# Tuning a nanobody against a heavy metal transporter

The target, from a Leptotrichiaceae heavy metal transporter: MKKIVGIEGMSCSHCAKKVEDAFYELPETENVKVNLDDKNAEIEFSSDIDDKIISDLIKSAGYTVTCIKNA

The starting nanobody: EVQLVESGGGLVQTGGSLRLSCTASGSISNFYHMGWYRQVPGTQYELVAGIGRRGLLRYEDSVKGRFTISRDNAKNTLYLQMNSLKPEDTGMYYCAGLLEGEREKSWGQGTQVTVSS

The predicted pose of the binder on its target:
């Protein structure tokens, strides 16, 4: 399953790495691509993940989720 | 590379308890996450319990309240405390985790858990 997650607060490659690491804490995460210029991340999951879990995960990493889209 | 070795499986009566251990050949602090998986009939592995590097916990619905995942980074060991065991919990249990920088999980060899009536 692929989701596109809008993320506010990423200003540099350091921030992108932190977001990537946060997604990889989920065992369901298979791949992460962070797009700084587009202010989003593309994630492949092995199974369906509740959007609330994604929002909480990113909030705990210090960033804000602006939207979540299924791709 | 890090090798994972499970132990603690065995035969137990319904309602009993077991504690599984998974000892790593290197530091477990470098894993993004670690977890316990059991093999469903056929070929699929399903996550039973997982723990993320910063402490994020994930449990399969059928084990919530009965199983507890934990880790000891100083001992490079992951644990699964299994209480109130049921015959449906019978299976081969595998320790696995994703090392930072790797694309695929590292897997142990598995330990058998058998729960009798």
């Amino acid at each position: 399953m692929k989701k596109i997650v809008g993320i506010e607060g990423m200003s540099c490659s350091h921030c992108a790495k932190k977001v990537e690491d946060a997604f990889y804490e989920l065992p369901e995460t298979e791949n992460v691509k962070v797009n700084l210029d587009d202010k989003n991340a593309e994630i492949e999951f092995s199974s369906d993940i509740d959007d609330k879990i994604i929002s909480d995960l990113i909030k705990s990493a210090g960033y804000t989720v602006t939207c979540i889209k299924n791709a | 590379e890090v090798q994972l070795v499970e132990s603690g499986g065995g035969l137990v009566q319904t309602g009993g308890s077991l504690r599984l251990s998974c000892t790593a050949s290197g530091s477990i602090s470098n894993f993004y996450h670690m977890g316990w998986y059991r093999q469903v009939p056929g070929t699929q592995y399903e996550l039973v319990a997982g723990i993320g590097r910063r402490g994020l916990l994930r449990y399969e619905d059928s084990v919530k309240g009965r199983f507890t995942i934990s880790r000891d980074n100083a001992k490079n060991t992951l644990y699964l405390q299994m209480n109130s065991l049921k015959p449906e919990d019978t299976g081969m249990y595998y320790c696995a985790g994703l090392l930072e920088g790797e694309r695929e999980k590292s897997w142990g060899q598995g330990t058998q858990v058998t729960v009798s009536s």

The site centres on a target helix carrying D21, Y24 and E25, and the loop after it, L26 to T29. At the start, the nanobody's three binding loops (CDR1, CDR2 and CDR3) all touch this region, and its framework residue L47 rests on target P27. Numbering is sequential along each chain, not by an antibody scheme.

All structures and binding effects here are computed; none are measured.

## Y32H

Q: Does the Y32H mutant outperform the starting nanobody at binding?

A: Yes, it is predicted to. In CDR1, Y32 hydrogen-bonds to target K17 and D21 and lies against D21 and Y24. The smaller histidine keeps only the Y24 contact.

Other binder residues adjust. H33 moves its hydrogen bonding from the backbone of target Y24 to that of L26 and T29, R53 trades a salt bridge with target D21 for a backbone hydrogen bond to E25, and L56 leaves target L26. The gain may come from this reseating. Y32H becomes the current lead.

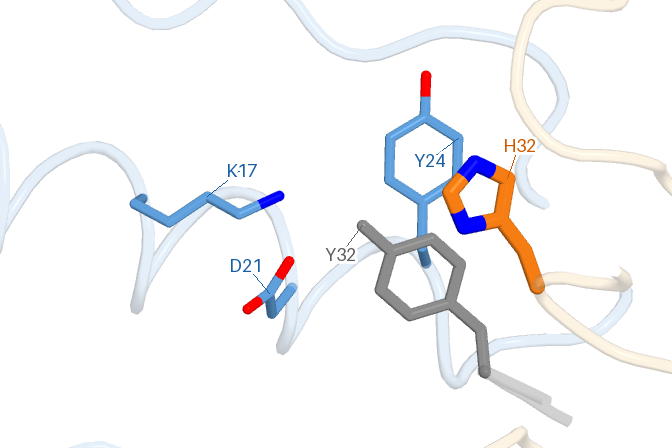
Y32H near target K17, D21 and Y24, with the old side chain gray, the new one orange and target residues blue. These views use one predicted model apiece and draw its polar contacts as dashes; the description keeps to bonds found in a majority of the models.

## R58K/L98Y

Q: After R58K/L98Y, does the nanobody bind more or less avidly?

A: Far less avidly, the prediction says. In the lead, R58 of CDR2 lies against target P27 and forms a salt bridge with E28, while L98 of CDR3 touches target Y24 and E30. The mutant cannot be placed reliably. Lysine's shorter reach or tyrosine's bulk could be responsible.

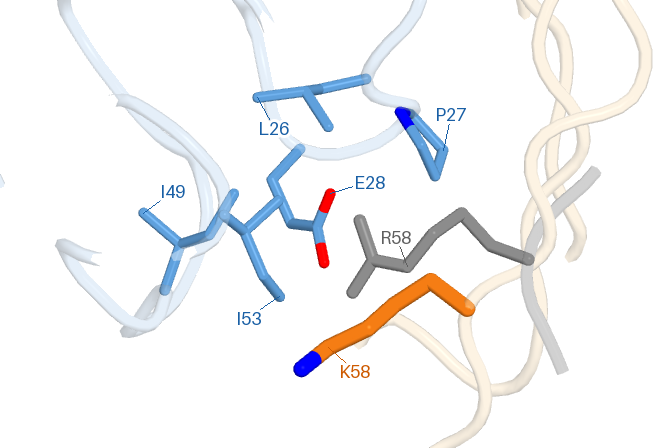
R58K with target L26, P27, E28, I49 and I53.

## G55Q/R58K

Q: Does G55Q/R58K favour binding or disfavour it?

A: It strongly disfavours predicted binding. G55 in CDR2 makes a backbone hydrogen bond to target E25, and R58 pairs with target E28. No dependable arrangement emerges for the mutant. Lysine preserves the charge, but that is not enough when glutamine comes with it.

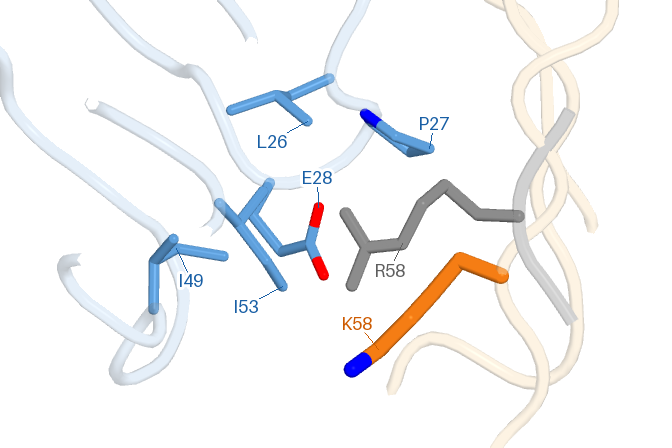
R58K beside target L26, P27, E28, I49 and I53.

## L56A/R58Y

Q: Does L56A/R58Y outperform the current lead?

A: No, it is predicted to underperform badly. Alanine preserves L56's contacts with target E25. Tyrosine still rests on target P27 but, being uncharged, loses the salt bridge to E28. Binder K105 also loses its hydrogen bonds to target P27 and S46. The missing charge pair is a plausible cause, though neither mutation is tested alone.

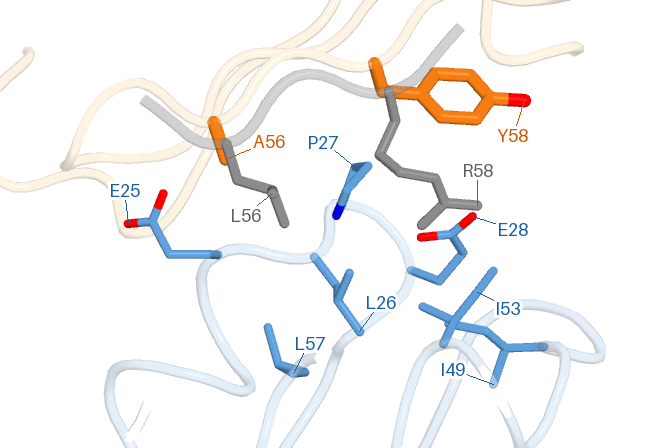
L56A/R58Y with target E25 to E28, I49, I53 and L57.

## G55K

Q: With G55K, is binding more or less avid?

A: Much less avid, as modelled. Position 55 loses its backbone hydrogen bond to target E25, and lysine finds no lasting partner despite that nearby negative charge. Binder K105 also lets go of target S46. Glycine may permit a backbone shape that other residues resist.

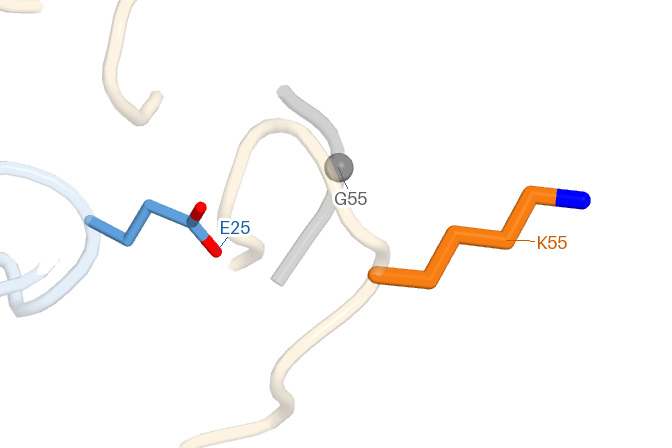
G55K beside target E25.

## R58W/R103L

Q: Is binding favoured or disfavoured by R58W/R103L?

A: Heavily disfavoured, in the prediction. Both arginines form salt bridges: R58 with target E28, and R103 in CDR3 with target E44, while also touching N31. Neither hydrophobic replacement can pair with an acid, which may be why the mutant has no well-defined placement.

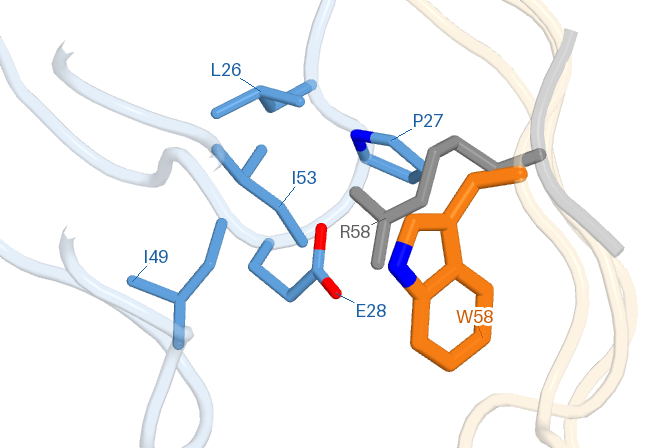
R58W with target L26, P27, E28, I49 and I53.

## G52H

Q: Does G52H beat the current lead at binding?

A: No, it is computed to fall far behind. G52 in CDR2 only grazes target E25, yet the histidine mutant yields no trustworthy complex. There may be no room for a ring here.

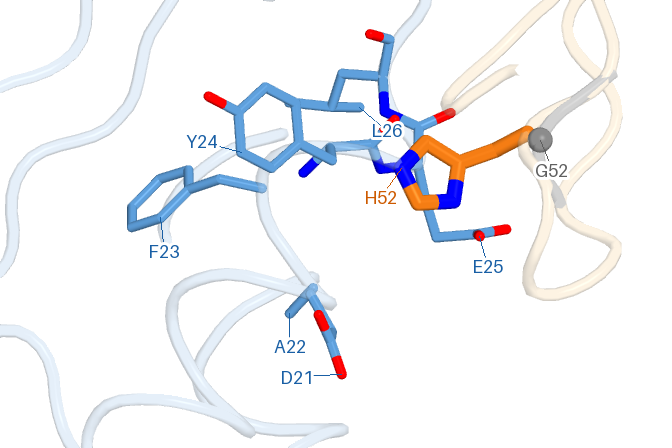
G52H laid onto the earlier design's pose, with target D21 to L26.

## G52R/R53K

Q: After G52R/R53K, does the nanobody hold on more or less avidly?

A: Far less avidly, by prediction. The nanobody sits differently, with R52 touching target Y24 and hydrogen-bonding to the backbone of Y24, L26 and T29. Binder position 53 loses its backbone bond to target E25 and makes no stable contact. The new bonds apparently cannot make up for the altered fit.

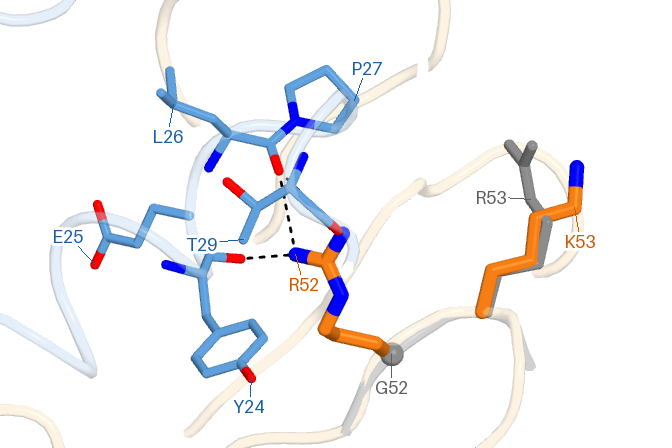
G52R/R53K with target Y24 to P27 and T29, the old binder laid onto the new pose.

## H33I

Q: Does H33I help binding or hinder it?

A: It greatly hinders modelled binding. H33 in CDR1 hydrogen-bonds to the backbone of target L26 and T29 and nestles against L26 and P27. Isoleucine's side chain cannot form such bonds, a likely reason the mutant finds no convincing position.

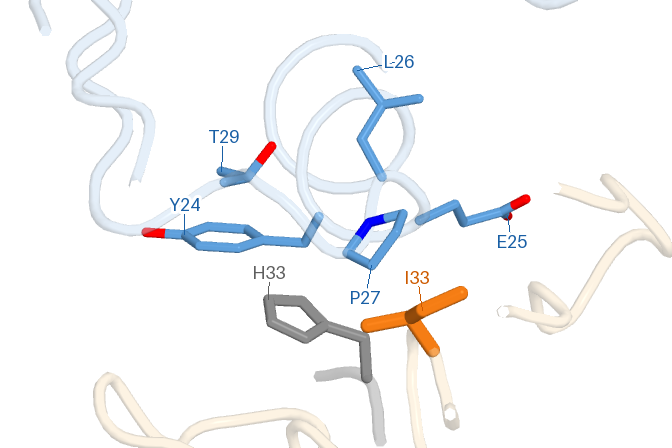
H33I with target Y24 to P27 and T29.

## N30S/R54L

Q: Does the N30S/R54L mutant outperform the current lead?

A: Yes, it is expected to bind better. Position 30 in CDR1 has no persistent target contact before or after. In CDR2, leucine gives up R54's contact with target D21 but keeps the packing and backbone hydrogen bond with E25. A positive charge thus seems dispensable here, although the contacts do not explain the gain or show which mutation supplies it. Both are carried forward.

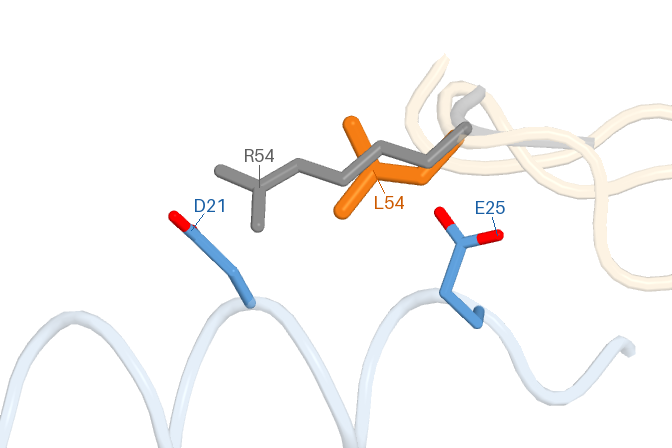
R54L beside target D21 and E25.

## L56N

Q: Does L56N make binding more or less avid?

A: Less avid, according to the prediction. This CDR2 position keeps its backbone bond to target E25, but exchanges packing against that residue for another hydrogen bond. Polar groups must shed water to pair up, so the new bond may be worth less than leucine's packing.

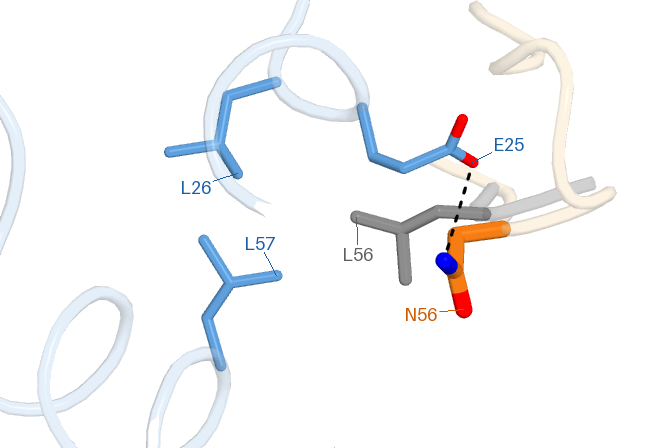
L56N with target E25, L26 and L57.

## G52L

Q: Does G52L favour binding or disfavour it?

A: It sharply disfavours computed binding. Glycine's light touch on target E25 gives way to a complex too uncertain to interpret. Aromatic, charged and aliphatic replacements have now all appeared in much poorer mutants, suggesting a constraint of space or backbone shape.

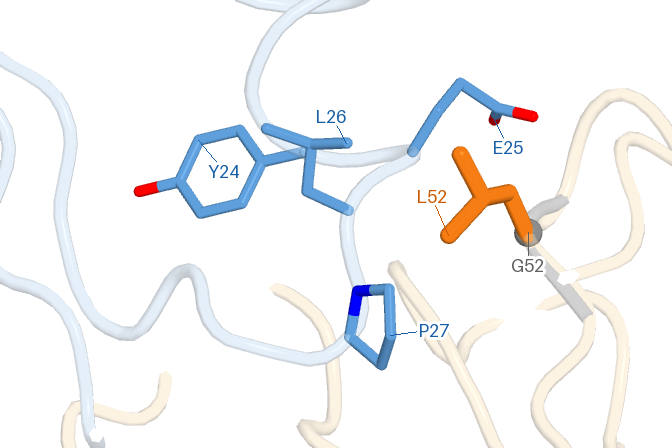
G52L laid onto the earlier design's pose, with target Y24 to P27.

## K105R

Q: Does K105R outdo the current lead at binding?

A: Yes, the prediction puts it ahead. K105 in CDR3 hydrogen-bonds to target S46 and the backbone of P27, whereas arginine keeps the charge but merely brushes S46. These contacts do not account for the improvement. K105R joins the lead.

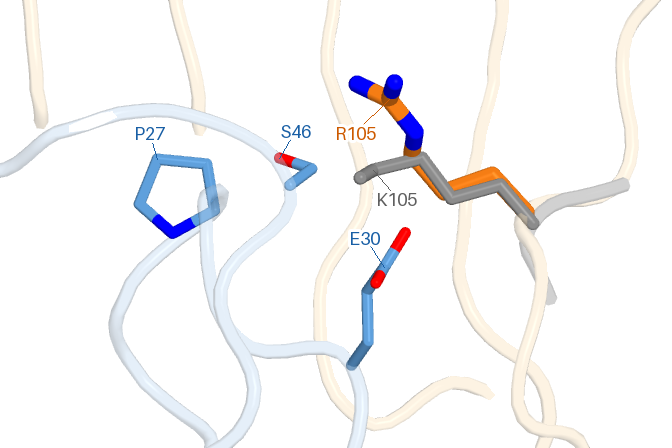
K105R with target P27, E30 and S46.

## H32L

Q: After H32L, is the target bound more or less avidly?

A: Much less avidly, as computed. Leucine touches target D21 as well as Y24, and binder L56 and R58 gain contact with target L26. However, binder H33 swaps its bonds to the backbone of target L26 and T29 for its original one to Y24, and binder G55 loses its bond to target E25. The extra packing seems to cost the lead its hydrogen-bond arrangement.

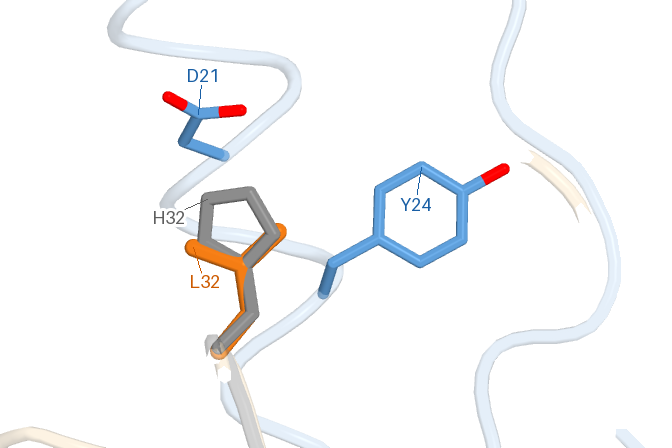
H32L with target D21 and Y24, the old binder laid onto the new pose.

## H32Y

Q: Does restoring tyrosine with H32Y favour binding or disfavour it?

A: It disfavours predicted binding, in agreement with the Y32H result. Both rings lie against target Y24, so the contacts here leave the preference unexplained. Histidine stays.

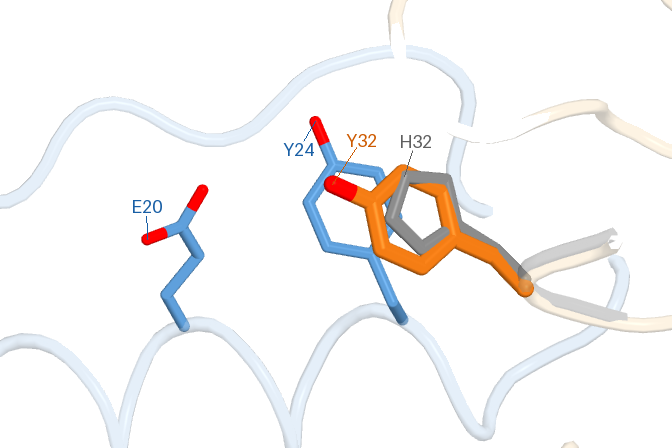
H32Y beside target E20 and Y24.

## R103H

Q: Does R103H outperform the current lead?

A: No, they are predicted to perform alike. Histidine loses the salt bridge to target E44 but stays against N31 and adds a hydrogen bond to it, perhaps an even trade. The lead keeps R103.

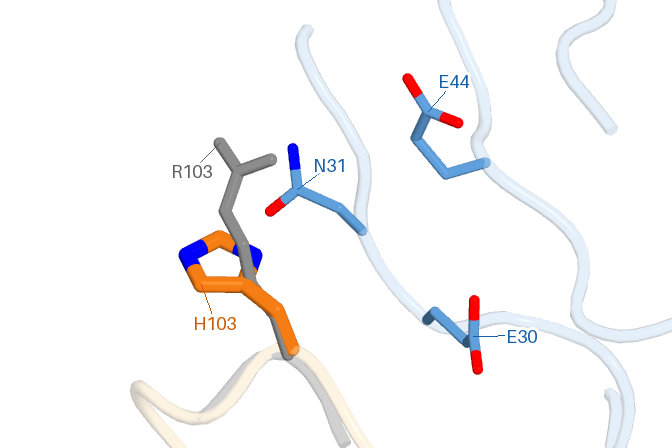
R103H with target E30, N31 and E44.

## N30S/Y32H/R54L/K105R

The best design overall carries these four mutations and is predicted to bind far better than the start, with a confidently modelled interface.

Its sequence: EVQLVESGGGLVQTGGSLRLSCTASGSISSFHHMGWYRQVPGTQYELVAGIGRLGLLRYEDSVKGRFTISRDNAKNTLYLQMNSLKPEDTGMYYCAGLLEGERERSWGQGTQVTVSS

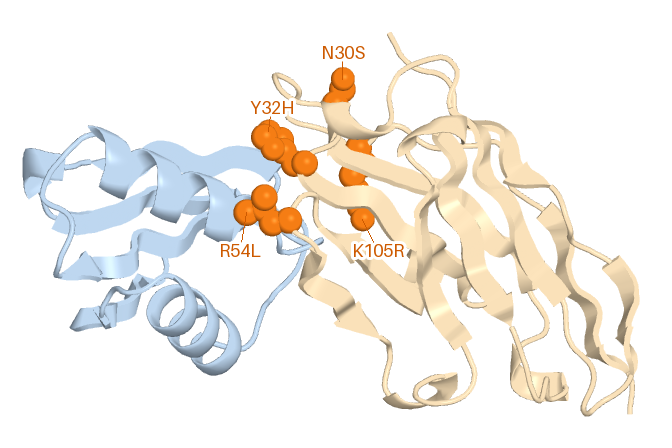
The final complex, with the target pale blue, the binder pale orange and side chains that differ from the start as orange spheres.

## What this target wants

The predictions favour two histidines in CDR1: H32 against target Y24, and H33 bonding to the backbone of target L26 and T29. Leucine or tyrosine at binder position 32, or isoleucine at 33, is best avoided.

In CDR2, they favour holding target E25 through the backbone of binder residues 53 to 56, with glycine at 52 and 55 and leucine over asparagine at 56. Large side chains at either glycine fare poorly. Leucine suits position 54, at least alongside S30.

Binder L47 and R58 cover target P27, and binder L98 covers target Y24 and E30. The arginine at 58, paired with target E28, looks worth keeping, though it is only ever changed alongside another position. In CDR3, position 103 accepts arginine or histidine, and 105 prefers arginine to lysine. Added contacts alone do not ensure better predicted binding, especially when they disturb the fit around the target's helix and loop.